# Shaping a nanobody against a cyclic nucleotide-binding domain-containing protein

The starting design is a nanobody that lies against a largely helical surface of a cyclic nucleotide-binding domain-containing protein from Sphingomonadaceae. All structures and binding effects described here are computed, not measured.

Target sequence, possibly a single domain: MIERLRTLPGFEALDVEVLERIVARAPLRTVAPGQLVLAAGSVAEALFACIEGGLAEADGSALPPVYDAPGLLFGLAAPRDCLGAPAGATLLAIAKPHVFTIAREYPEFVVSLMHRNGTPR

Starting nanobody: QVQLVESGGGLVQPGGSLRLSCAASGFTSSNALMWWVRQAPGKGPEWIAYILGEVSGHRDDSTKGRFTISRDNAKNTLYLQMTSLKPEDTALYYCARLDFDGGPRSYRGPGTQVTVSS

Folding the sequences together gives this model.
Amino acid sequence: MIERLRTLPGFEALDVEVLERIVARAPLRTVAPGQLVLAAGSVAEALFACIEGGLAEADGSALPPVYDAPGLLFGLAAPRDCLGAPAGATLLAIAKPHVFTIAREYPEFVVSLMHRNGTPR
Amino acid sequence: QVQLVESGGGLVQPGGSLRLSCAASGFTSSNALMWWVRQAPGKGPEWIAYILGEVSGHRDDSTKGRFTISRDNAKNTLYLQMTSLKPEDTALYYCARLDFDGGPRSYRGPGTQVTVSS
């Protein structure tokens, strides 16, 4: 799990001790195909990091494996529903306060999330 | 108490320029990550550039070289200088701030509309 998390866009800046704390504290969720993860109009309260599978929009378009970094960091509403991809997903839900706790010690994490996950959707 | 307010948006022709301002008030620390974000109709939020202390960075996209982030600490104001504007730059532009001292908090303003049209 830790090595998969390290390969996700934006997480390469974190050392192993930080990744271990994420895995220990963040809830692991299994997401069924088409299961709602973040509703349109909602502001993300967690960063969803896909360990397996992925996330998609209702039309089947793939979403980033780390979602919704711009919404969480900037407090912006999701424009469309975020659903489990057709193969489903296994993800860590990293709460906003935990992301900011990491950012206090590693400000480069926030910068890395912006560089790697700020793609328009 | 704390507040971010963007201004300087408006209607502009392609090729034009605008300077966006973000006035900050009520914050007790200058140790913060600040950045500009935009959101076009029907699209998700898109970060543009950030400033943290004396370091700044820009997203590696079509706005690089056209948009410049800067800050005036005496005025507590963040700027986005925009040049060579294109219709694709039409969006609501937000100023955002992430504080590292005094607890992890994020803030954003209500945004300022930029419309690039003939």
């Amino acid at each position: 799990m830790i090595e998969r998390l390290r390969t996700l866009p934006g997480f390469e800046a974190l050392d192993v001790e930080v990744l271990e704390r994420i895995v220990a504290r963040a809830p692991l969720r299994t997401v069924a195909p088409g299961q709602l993860v973040l509703a349109a109009g909602s502001v993300a309260e967690a960063l969803f990091a896909c360990i397996e599978g992925g996330l998609a929009e209702a039309d089947g378009s793939a979403l980033p494996p780390v979602y919704d970094a711009p919404g969480l960091l900037f407090g912006l509403a999701a424009p469309r529903d975020c659903l489990g991809a057709p193969a489903g997903a296994t993800l860590l839900a990293i709460a906003k306060p935990h992301v900011f706790t990491i950012a206090r010690e590693y400000p480069e994490f926030v910068v890395s999330l912006m560089h790697r996950n700020g793609t328009p959707r | 108490q704390v507040q971010l307010v963007e201004s300087g948006g408006g209607l502009v022709q392609p090729g034009g320029s605008l300077r966006l301002s973000c006035a900050a008030s009520g914050f007790t620390s200058s140790n913060a990550l600040m950045w500009w974000v935009r959101q076009a109709p029907g699209k998700g939020p898109e970060w543009i550039a950030y400033i943290l202390g004396e370091v700044s960075g820009h997203r590696d996209d079509s706005t690089k070289g056209r948009f410049t982030i800067s800050r005036d600490n005496a005025k507590n104001t963040l700027y986005l200088q925009m040049t060579s504007l294109k219709p694709e730059d039409t969006a609501l532009y937000y100023c955002a701030r992430l504080d590292f001292d005094g607890g992890p908090r994020s803030y954003r303003g209500p945004g300022t509309q930029v419309t690039v049209s003939s």

Numbering runs sequentially along each chain, not by an antibody scheme. The binder's Trp35, Val37 and Ala96 gather around target Phe74, while its Trp47 and Tyr50 meet the helix bearing target Val111 and Met114. CDR3, the third binding loop, reaches target Phe100, Arg104 and Pro107. Each step is compared with the baseline, the best design so far, and only improvements are carried forward.

## 1. Phe100→Tyr

What does adding a hydroxyl to this CDR3 ring do?

It is predicted to boost binding, and Tyr100 enters the baseline. The phenylalanine touches target Ala103, Arg104 and Pro107, whereas tyrosine rests on Arg104 alone. A ring with a polar tip may better suit that charged neighbor.

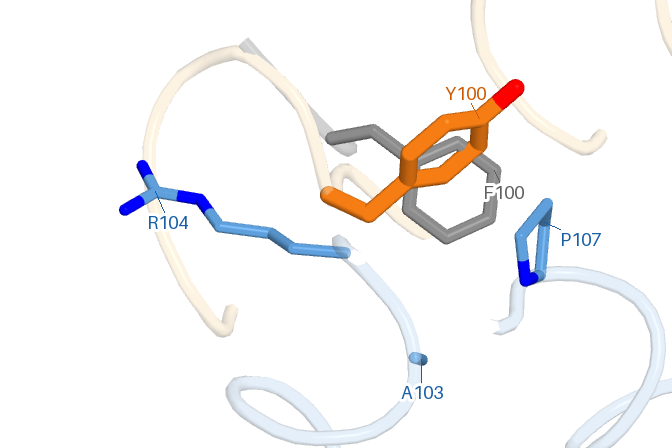
Phe100→Tyr beside target Ala103, Arg104 and Pro107, with the old side chain gray, the new one orange and target residues blue. The close-ups each come from a single predicted structure, whose polar contacts are dashed; a bond that most other predictions lack is treated as absent in the text.

## 2. Leu98→Thr, Tyr100→Leu, Gly102→Ser

How do these CDR3 mutations fare together?

The calculation disfavors them. Thr98 keeps leucine's contact with target Phe100 but loses Leu73, Leu100 trades target Arg104 for Pro107, and Ser102 gives up a faint touch on Arg104. Reduced hydrophobic coverage is a possible cause.

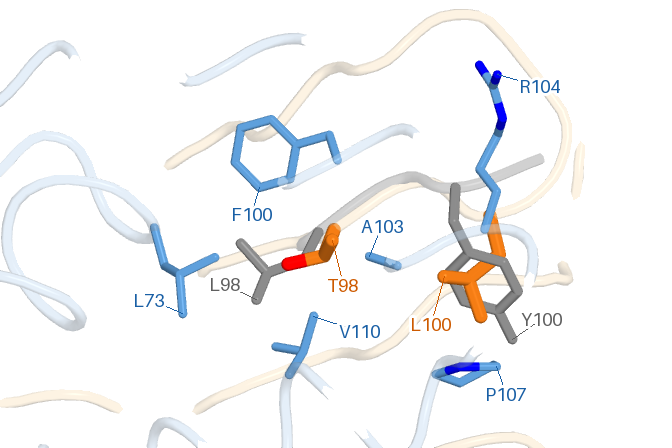
Tyr100→Leu and Leu98→Thr near target Leu73, Phe100, Arg104 and Pro107.

## 3. Leu52→Ile, Leu98→Ser, Tyr100→Leu

What if a CDR2 isomer swap accompanies two smaller CDR3 side chains?

Predicted binding diminishes sharply. The baseline's Leu52 grazes target Pro107, its Leu98 covers target Leu73 and Phe100, and its Tyr100 meets target Arg104. The variant cannot be placed reliably, so its contacts are unknown, though serine may be too small and polar to replace Leu98.

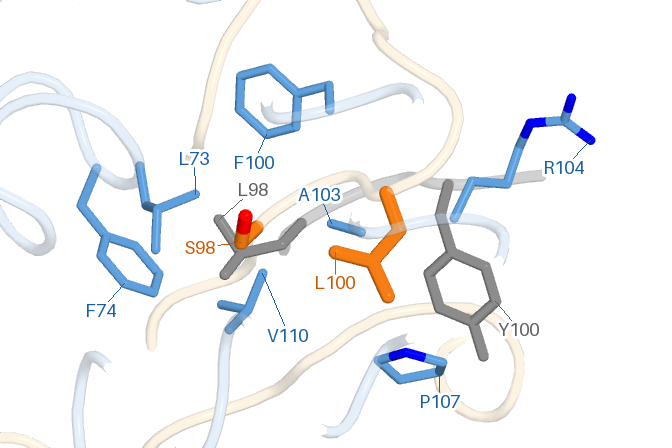
Tyr100→Leu and Leu98→Ser near target Leu73, Phe100, Arg104 and Pro107.

## 4. Tyr50→Ile, Gly102→Asp, Pro104→Met

What follows from removing a CDR2 ring while adding charge and flexibility to CDR3?

The combination is disfavored by the calculation. In a shifted pose, binder position 50 moves from target Val111 to Phe74, and Asp102 leaves target Arg104. Met104 adds target Lys96 to proline's partners, Pro97 and Phe100. Lost packing elsewhere, including binder Val37 against target Phe74, may outweigh the gains.

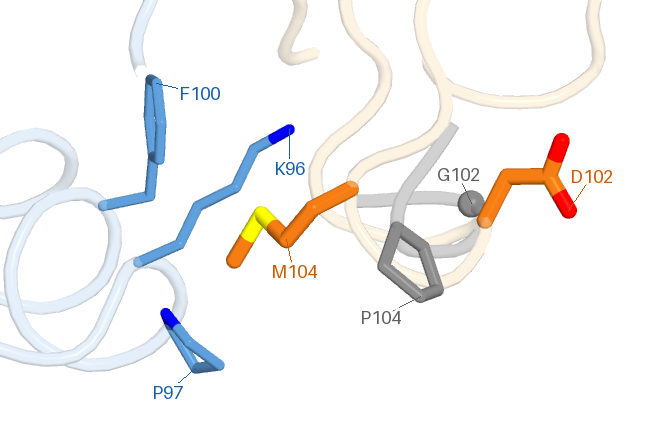
Pro104→Met and Gly102→Asp near target Lys96, Pro97 and Phe100, with the old binder overlaid on the new pose.

## 5. Leu98→Asp

How does an acid behave at this CDR3 position?

It is predicted to diminish binding greatly. Leucine lies against target Leu73 and Phe100, while the aspartate variant finds no dependable placement. Burying a charge beside those nonpolar residues probably costs too much.

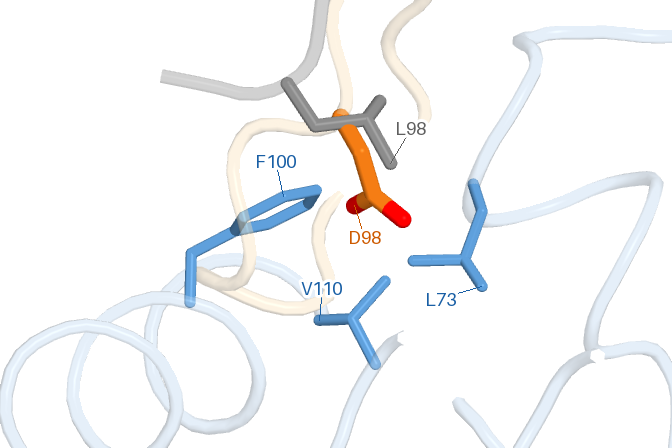
Leu98→Asp near target Leu73, Phe100 and Val110, with the variant overlaid on the earlier pose.

## 6. Leu52→Phe, Glu54→Asp, Arg105→Thr

What comes of pairing two CDR2 mutations with one in CDR3?

Computed binding diminishes. Phe52 loses leucine's light touch on target Pro107, neither acid at 54 engages the target steadily, and binder position 105 still only brushes target Phe100. These small differences do not explain the result.

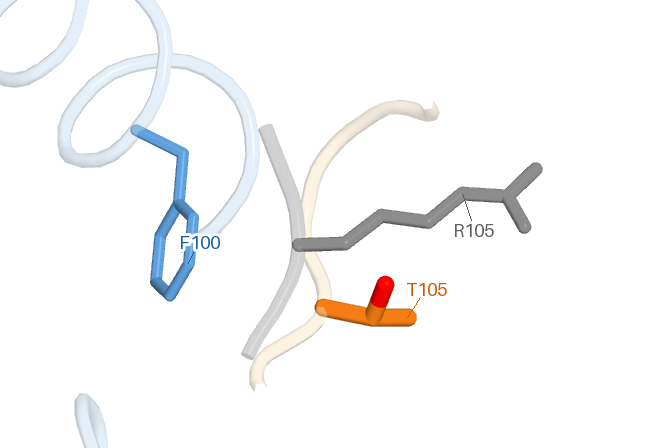
Arg105→Thr beside target Phe100.

## 7. Trp35→Val, Gly102→Gln, Ser106→Trp

What happens when CDR1 loses bulk and CDR3 gains it?

The calculation strongly disfavors the trade, and no trustworthy pose emerges. In the baseline, Trp35 spans target Phe74, Val111 and Met114, Gly102 skims target Arg104, and Ser106 hydrogen-bonds to target Lys96 and the Leu73 backbone. Valine may leave a hollow, or the new tryptophan may crowd its site.

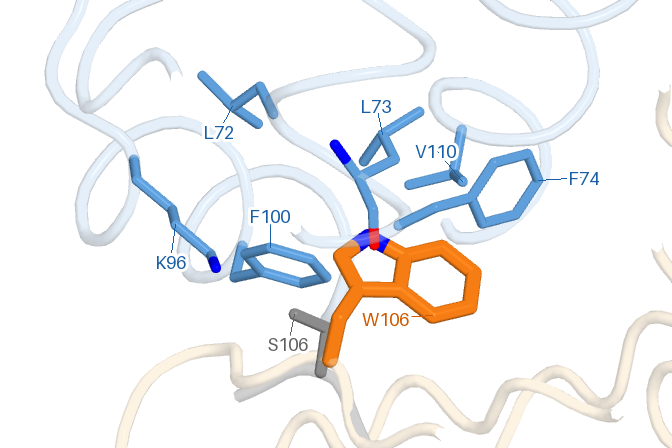
Ser106→Trp near target Leu73, Phe74, Lys96 and Phe100, with the variant overlaid on the earlier pose.

## 8. Gly102→Asn

What does a small amide do at this CDR3 position?

It boosts predicted binding and joins Tyr100 in the baseline. Glycine grazes target Arg104, yet asparagine has no lasting target contact. Elsewhere, binder Arg59 gains a hydrogen bond to target Thr119 and binder Arg108 reaches target Phe74, while binder Leu98 leaves target Leu73. The benefit may come indirectly through loop shape.

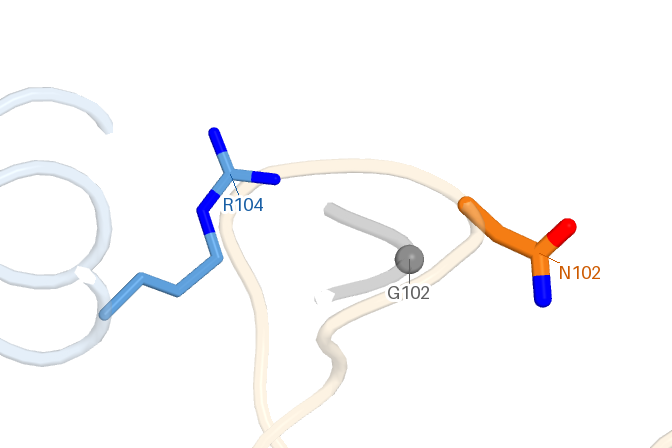
Gly102→Asn near target Arg104.

## 9. Leu33→Tyr, His58→Lys, Ala96→Tyr

How does one mutation in each CDR play out?

The set is predicted to diminish binding steeply. Tyr33 retains target Val110 and Val111, Tyr96 retains target Phe74, and Lys58 loses a marginal contact with target His115. The pose moves, breaking framework hydrogen bonds to target Ala77 and Arg80, perhaps to accommodate the added rings.

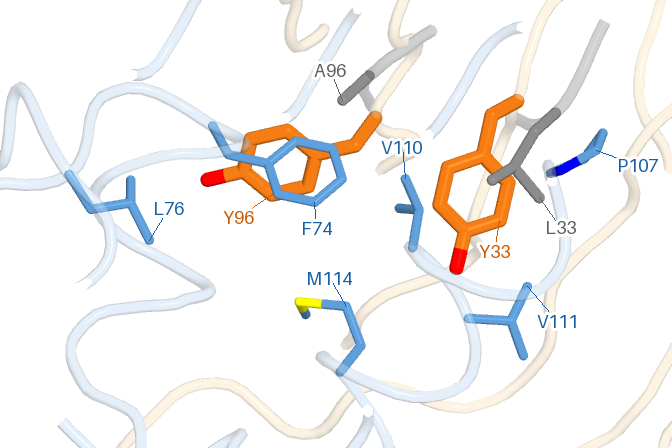
Leu33→Tyr and Ala96→Tyr near target Phe74, Val110 and Val111.

## 10. Pro104→Gly

What is the effect of making CDR3 more flexible here?

Modelled binding is greatly diminished. Proline sits against target Phe100, which glycine scarcely reaches, and hydrogen bonds to target Ala77 and Thr119 disappear. The proline ring likely supplies both packing surface and backbone restraint.

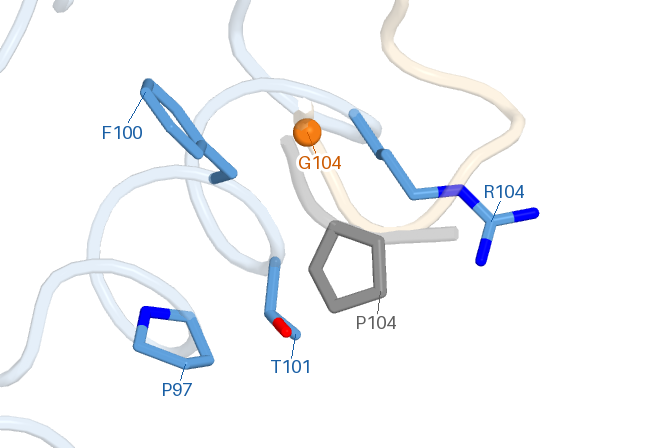
Pro104→Gly near target Pro97, Phe100, Thr101 and Arg104.

## 11. Ala96→Leu, Tyr100→Leu, Gly103→Arg

How does CDR3 respond to two leucines and an arginine?

Predicted binding is essentially unchanged, so the baseline stays. Leu96 keeps alanine's contact with target Phe74, Leu100 switches from target Arg104 to Pro107, and binder position 103 remains unengaged. Gains and losses may cancel, as at target Phe74, which acquires binder Ser106 but loses Val37.

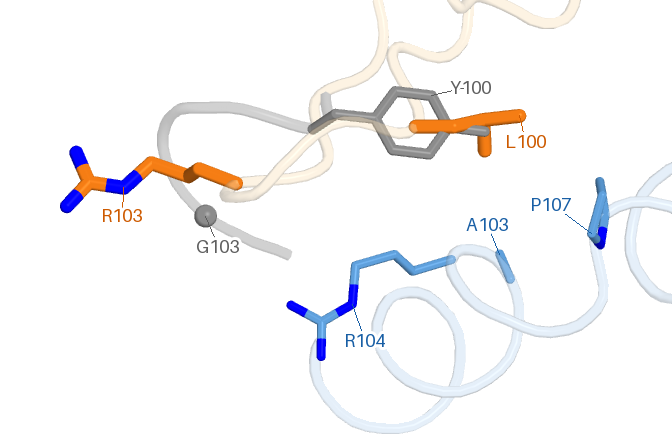
Tyr100→Leu and Gly103→Arg near target Ala103, Arg104 and Pro107.

## 12. Arg105→Thr

What does this CDR3 mutation from step 6 do alone?

The calculation disfavors it. Arginine brushes target Phe100, and threonine lightly touches both that residue and Leu73. However, the nanobody shifts, and its Trp35 and Val37 leave target Phe74. Position 105 may therefore help set the binder's orientation.

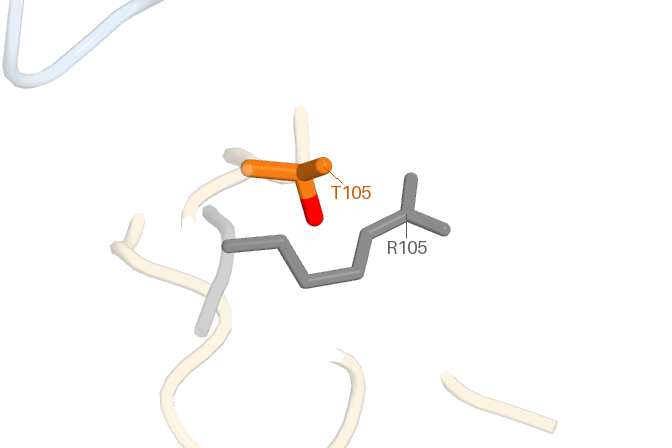
Arg105→Thr, with the old binder overlaid on the new pose and no target residue close enough to draw.

## 13. Ser106→Asp

What if this CDR3 hydroxyl becomes a carboxylate?

Binding is predicted to diminish sharply. Aspartate forms a salt bridge with target Lys96 but gives up serine's hydrogen bond to the target Leu73 backbone and its contact with target Phe100. The charge pair apparently cannot repay the cost of an acid in mostly nonpolar surroundings.

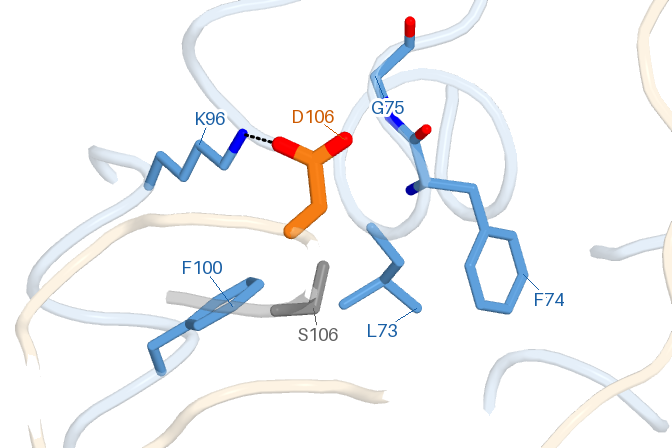
Ser106→Asp near target Leu73, Phe74, Lys96 and Phe100.

## 14. Tyr100→Leu, Arg105→Tyr, Ser106→Ile

How does a more hydrophobic CDR3 fare?

It is strongly favored by the calculation, and all three mutations enter the baseline. Leu100 keeps target Arg104 and adds Pro107, while Tyr105 settles against target Phe100, which arginine only grazes. Ile106 exchanges serine's hydrogen bond for packing across target Leu73, Phe74 and Phe100. The backbone of binder Asn102 also gains a hydrogen bond to target Arg104, although binder Leu98 leaves target Phe100.

Better coverage of the nonpolar patch plausibly explains the gain, but no single mutation can be credited.

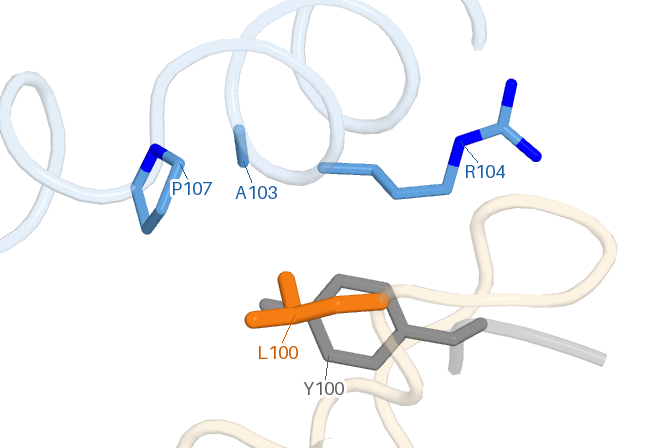
Tyr100→Leu beside target Ala103, Arg104 and Pro107.

## 15. Asn102→His

What does exchanging this CDR3 amide for a ring do?

Computed binding stays about level, and Asn102 remains. Both residues hydrogen-bond to target Arg104 through their backbone, which may explain why the swap matters little.

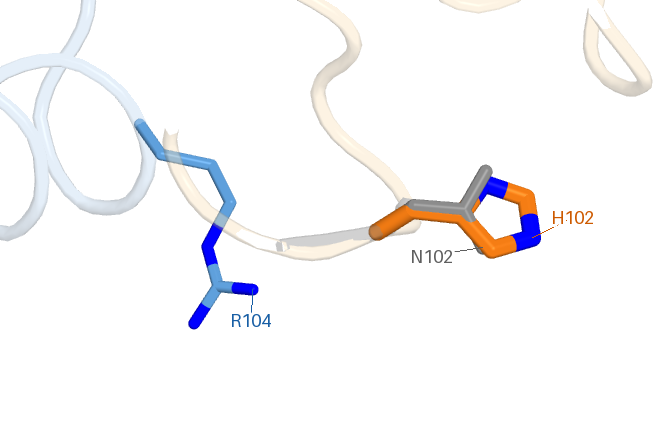
Asn102→His beside target Arg104.

## 16. Arg59→Tyr

How does an aromatic ring compare with a positive charge here in CDR2?

Tyrosine is predicted to diminish binding. Arginine skims target Met114, His115 and Thr119, whereas tyrosine holds no consistent contact. As the pose shifts, binder Trp47 leaves target Ala69, Pro70 and Phe74 and gains contacts around His115, possibly a poorer seat.

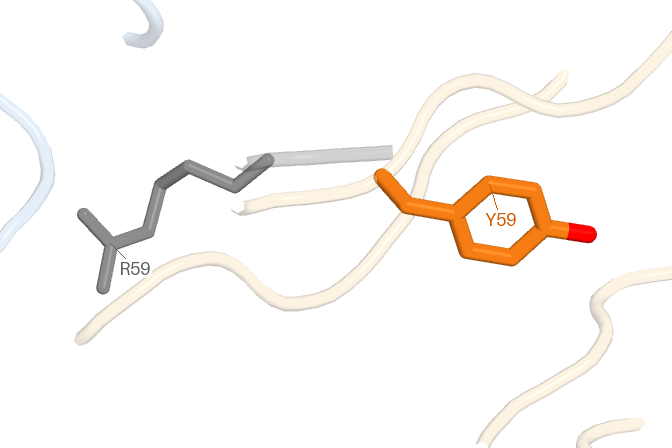
Arg59→Tyr, with the old binder overlaid on the new pose and no target residue near enough to show.

## 17. Tyr50→Pro

What does proline do at this CDR2 position?

The calculation disfavors it heavily. Proline keeps tyrosine's partners, target Val111 and Met114, and adds His115, so local contacts do not explain the drop. Lacking a backbone NH, it may distort the nanobody's strand, consistent with more distant losses at target Arg80, Ala103 and Arg104.

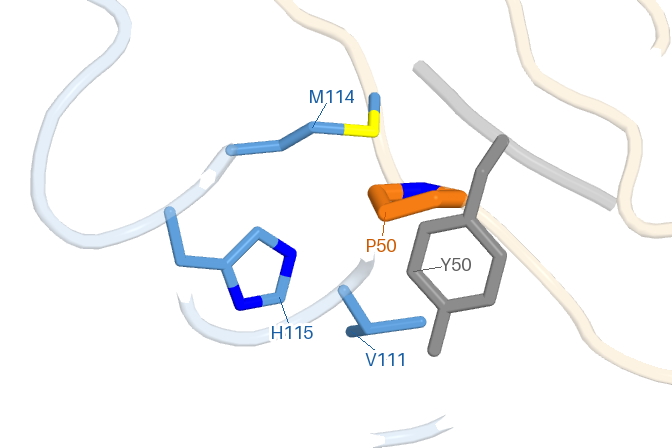
Tyr50→Pro beside target Val111, Met114 and His115.

## 18. Leu52→Ser

What if this CDR2 side chain becomes small and polar?

Predicted binding diminishes greatly. Leucine rests on target Pro107, which serine fails to hold, and binder Trp47 again slips from target Ala69, Pro70 and Phe74 toward His115. Leu52 may brace this edge of the interface.

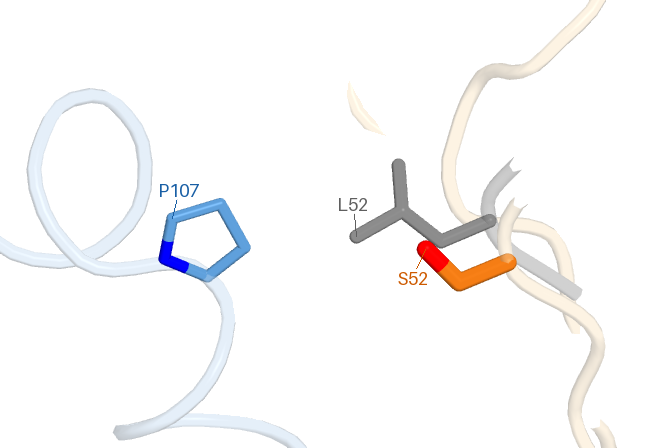
Leu52→Ser near target Pro107.

## What this target wants from a binder

The best design comes from step 14 and is predicted to bind far better than the start. It carries Phe100→Leu, Gly102→Asn, Arg105→Tyr and Ser106→Ile, and its interface is modelled with confidence.

Final nanobody: QVQLVESGGGLVQPGGSLRLSCAASGFTSSNALMWWVRQAPGKGPEWIAYILGEVSGHRDDSTKGRFTISRDNAKNTLYLQMTSLKPEDTALYYCARLDLDNGPYIYRGPGTQVTVSS

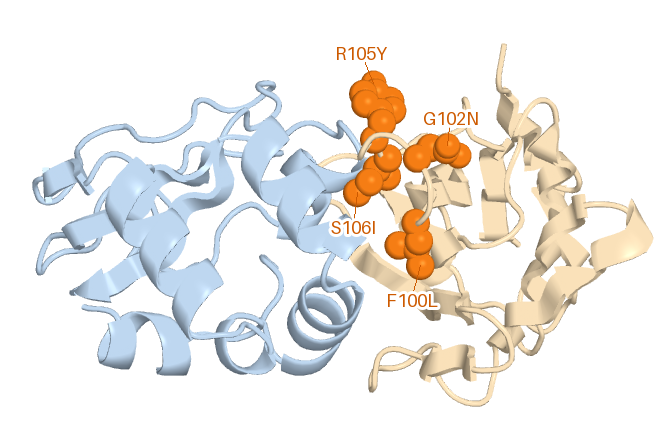
The final complex, with the target pale blue, the binder pale orange and side chains that differ from the start as orange spheres.

The predictions favor broad hydrophobic coverage of target Leu73, Phe74 and Phe100. The binder's Trp35, Val37, Trp47 and Ala96 surround target Phe74, its rigid Pro104 and aromatic Tyr105 lie against target Phe100, and its Ile106 bridges the two. Binder leucines at 52, 98 and 100 extend the coverage over target Ala103, Arg104 and Pro107. Leu100, Tyr105 and Ile106 are supported only as a set.

Polar contacts complete the interface. Framework Gln39, Gly42 and Arg108 hydrogen-bond to target Ala77, Arg80 and Phe74, respectively, and asparagine or histidine serves about equally at binder position 102.

The calculation disfavors aspartate at binder positions 98 and 106, even when the latter offers a salt bridge. It also argues against proline at 50, serine at 52, tyrosine at 59, glycine at 104 and threonine at 105. Overall, it favors nonpolar side chains that cover the patch while leaving the binder's Trp35, Val37 and Trp47 seated around target Phe74.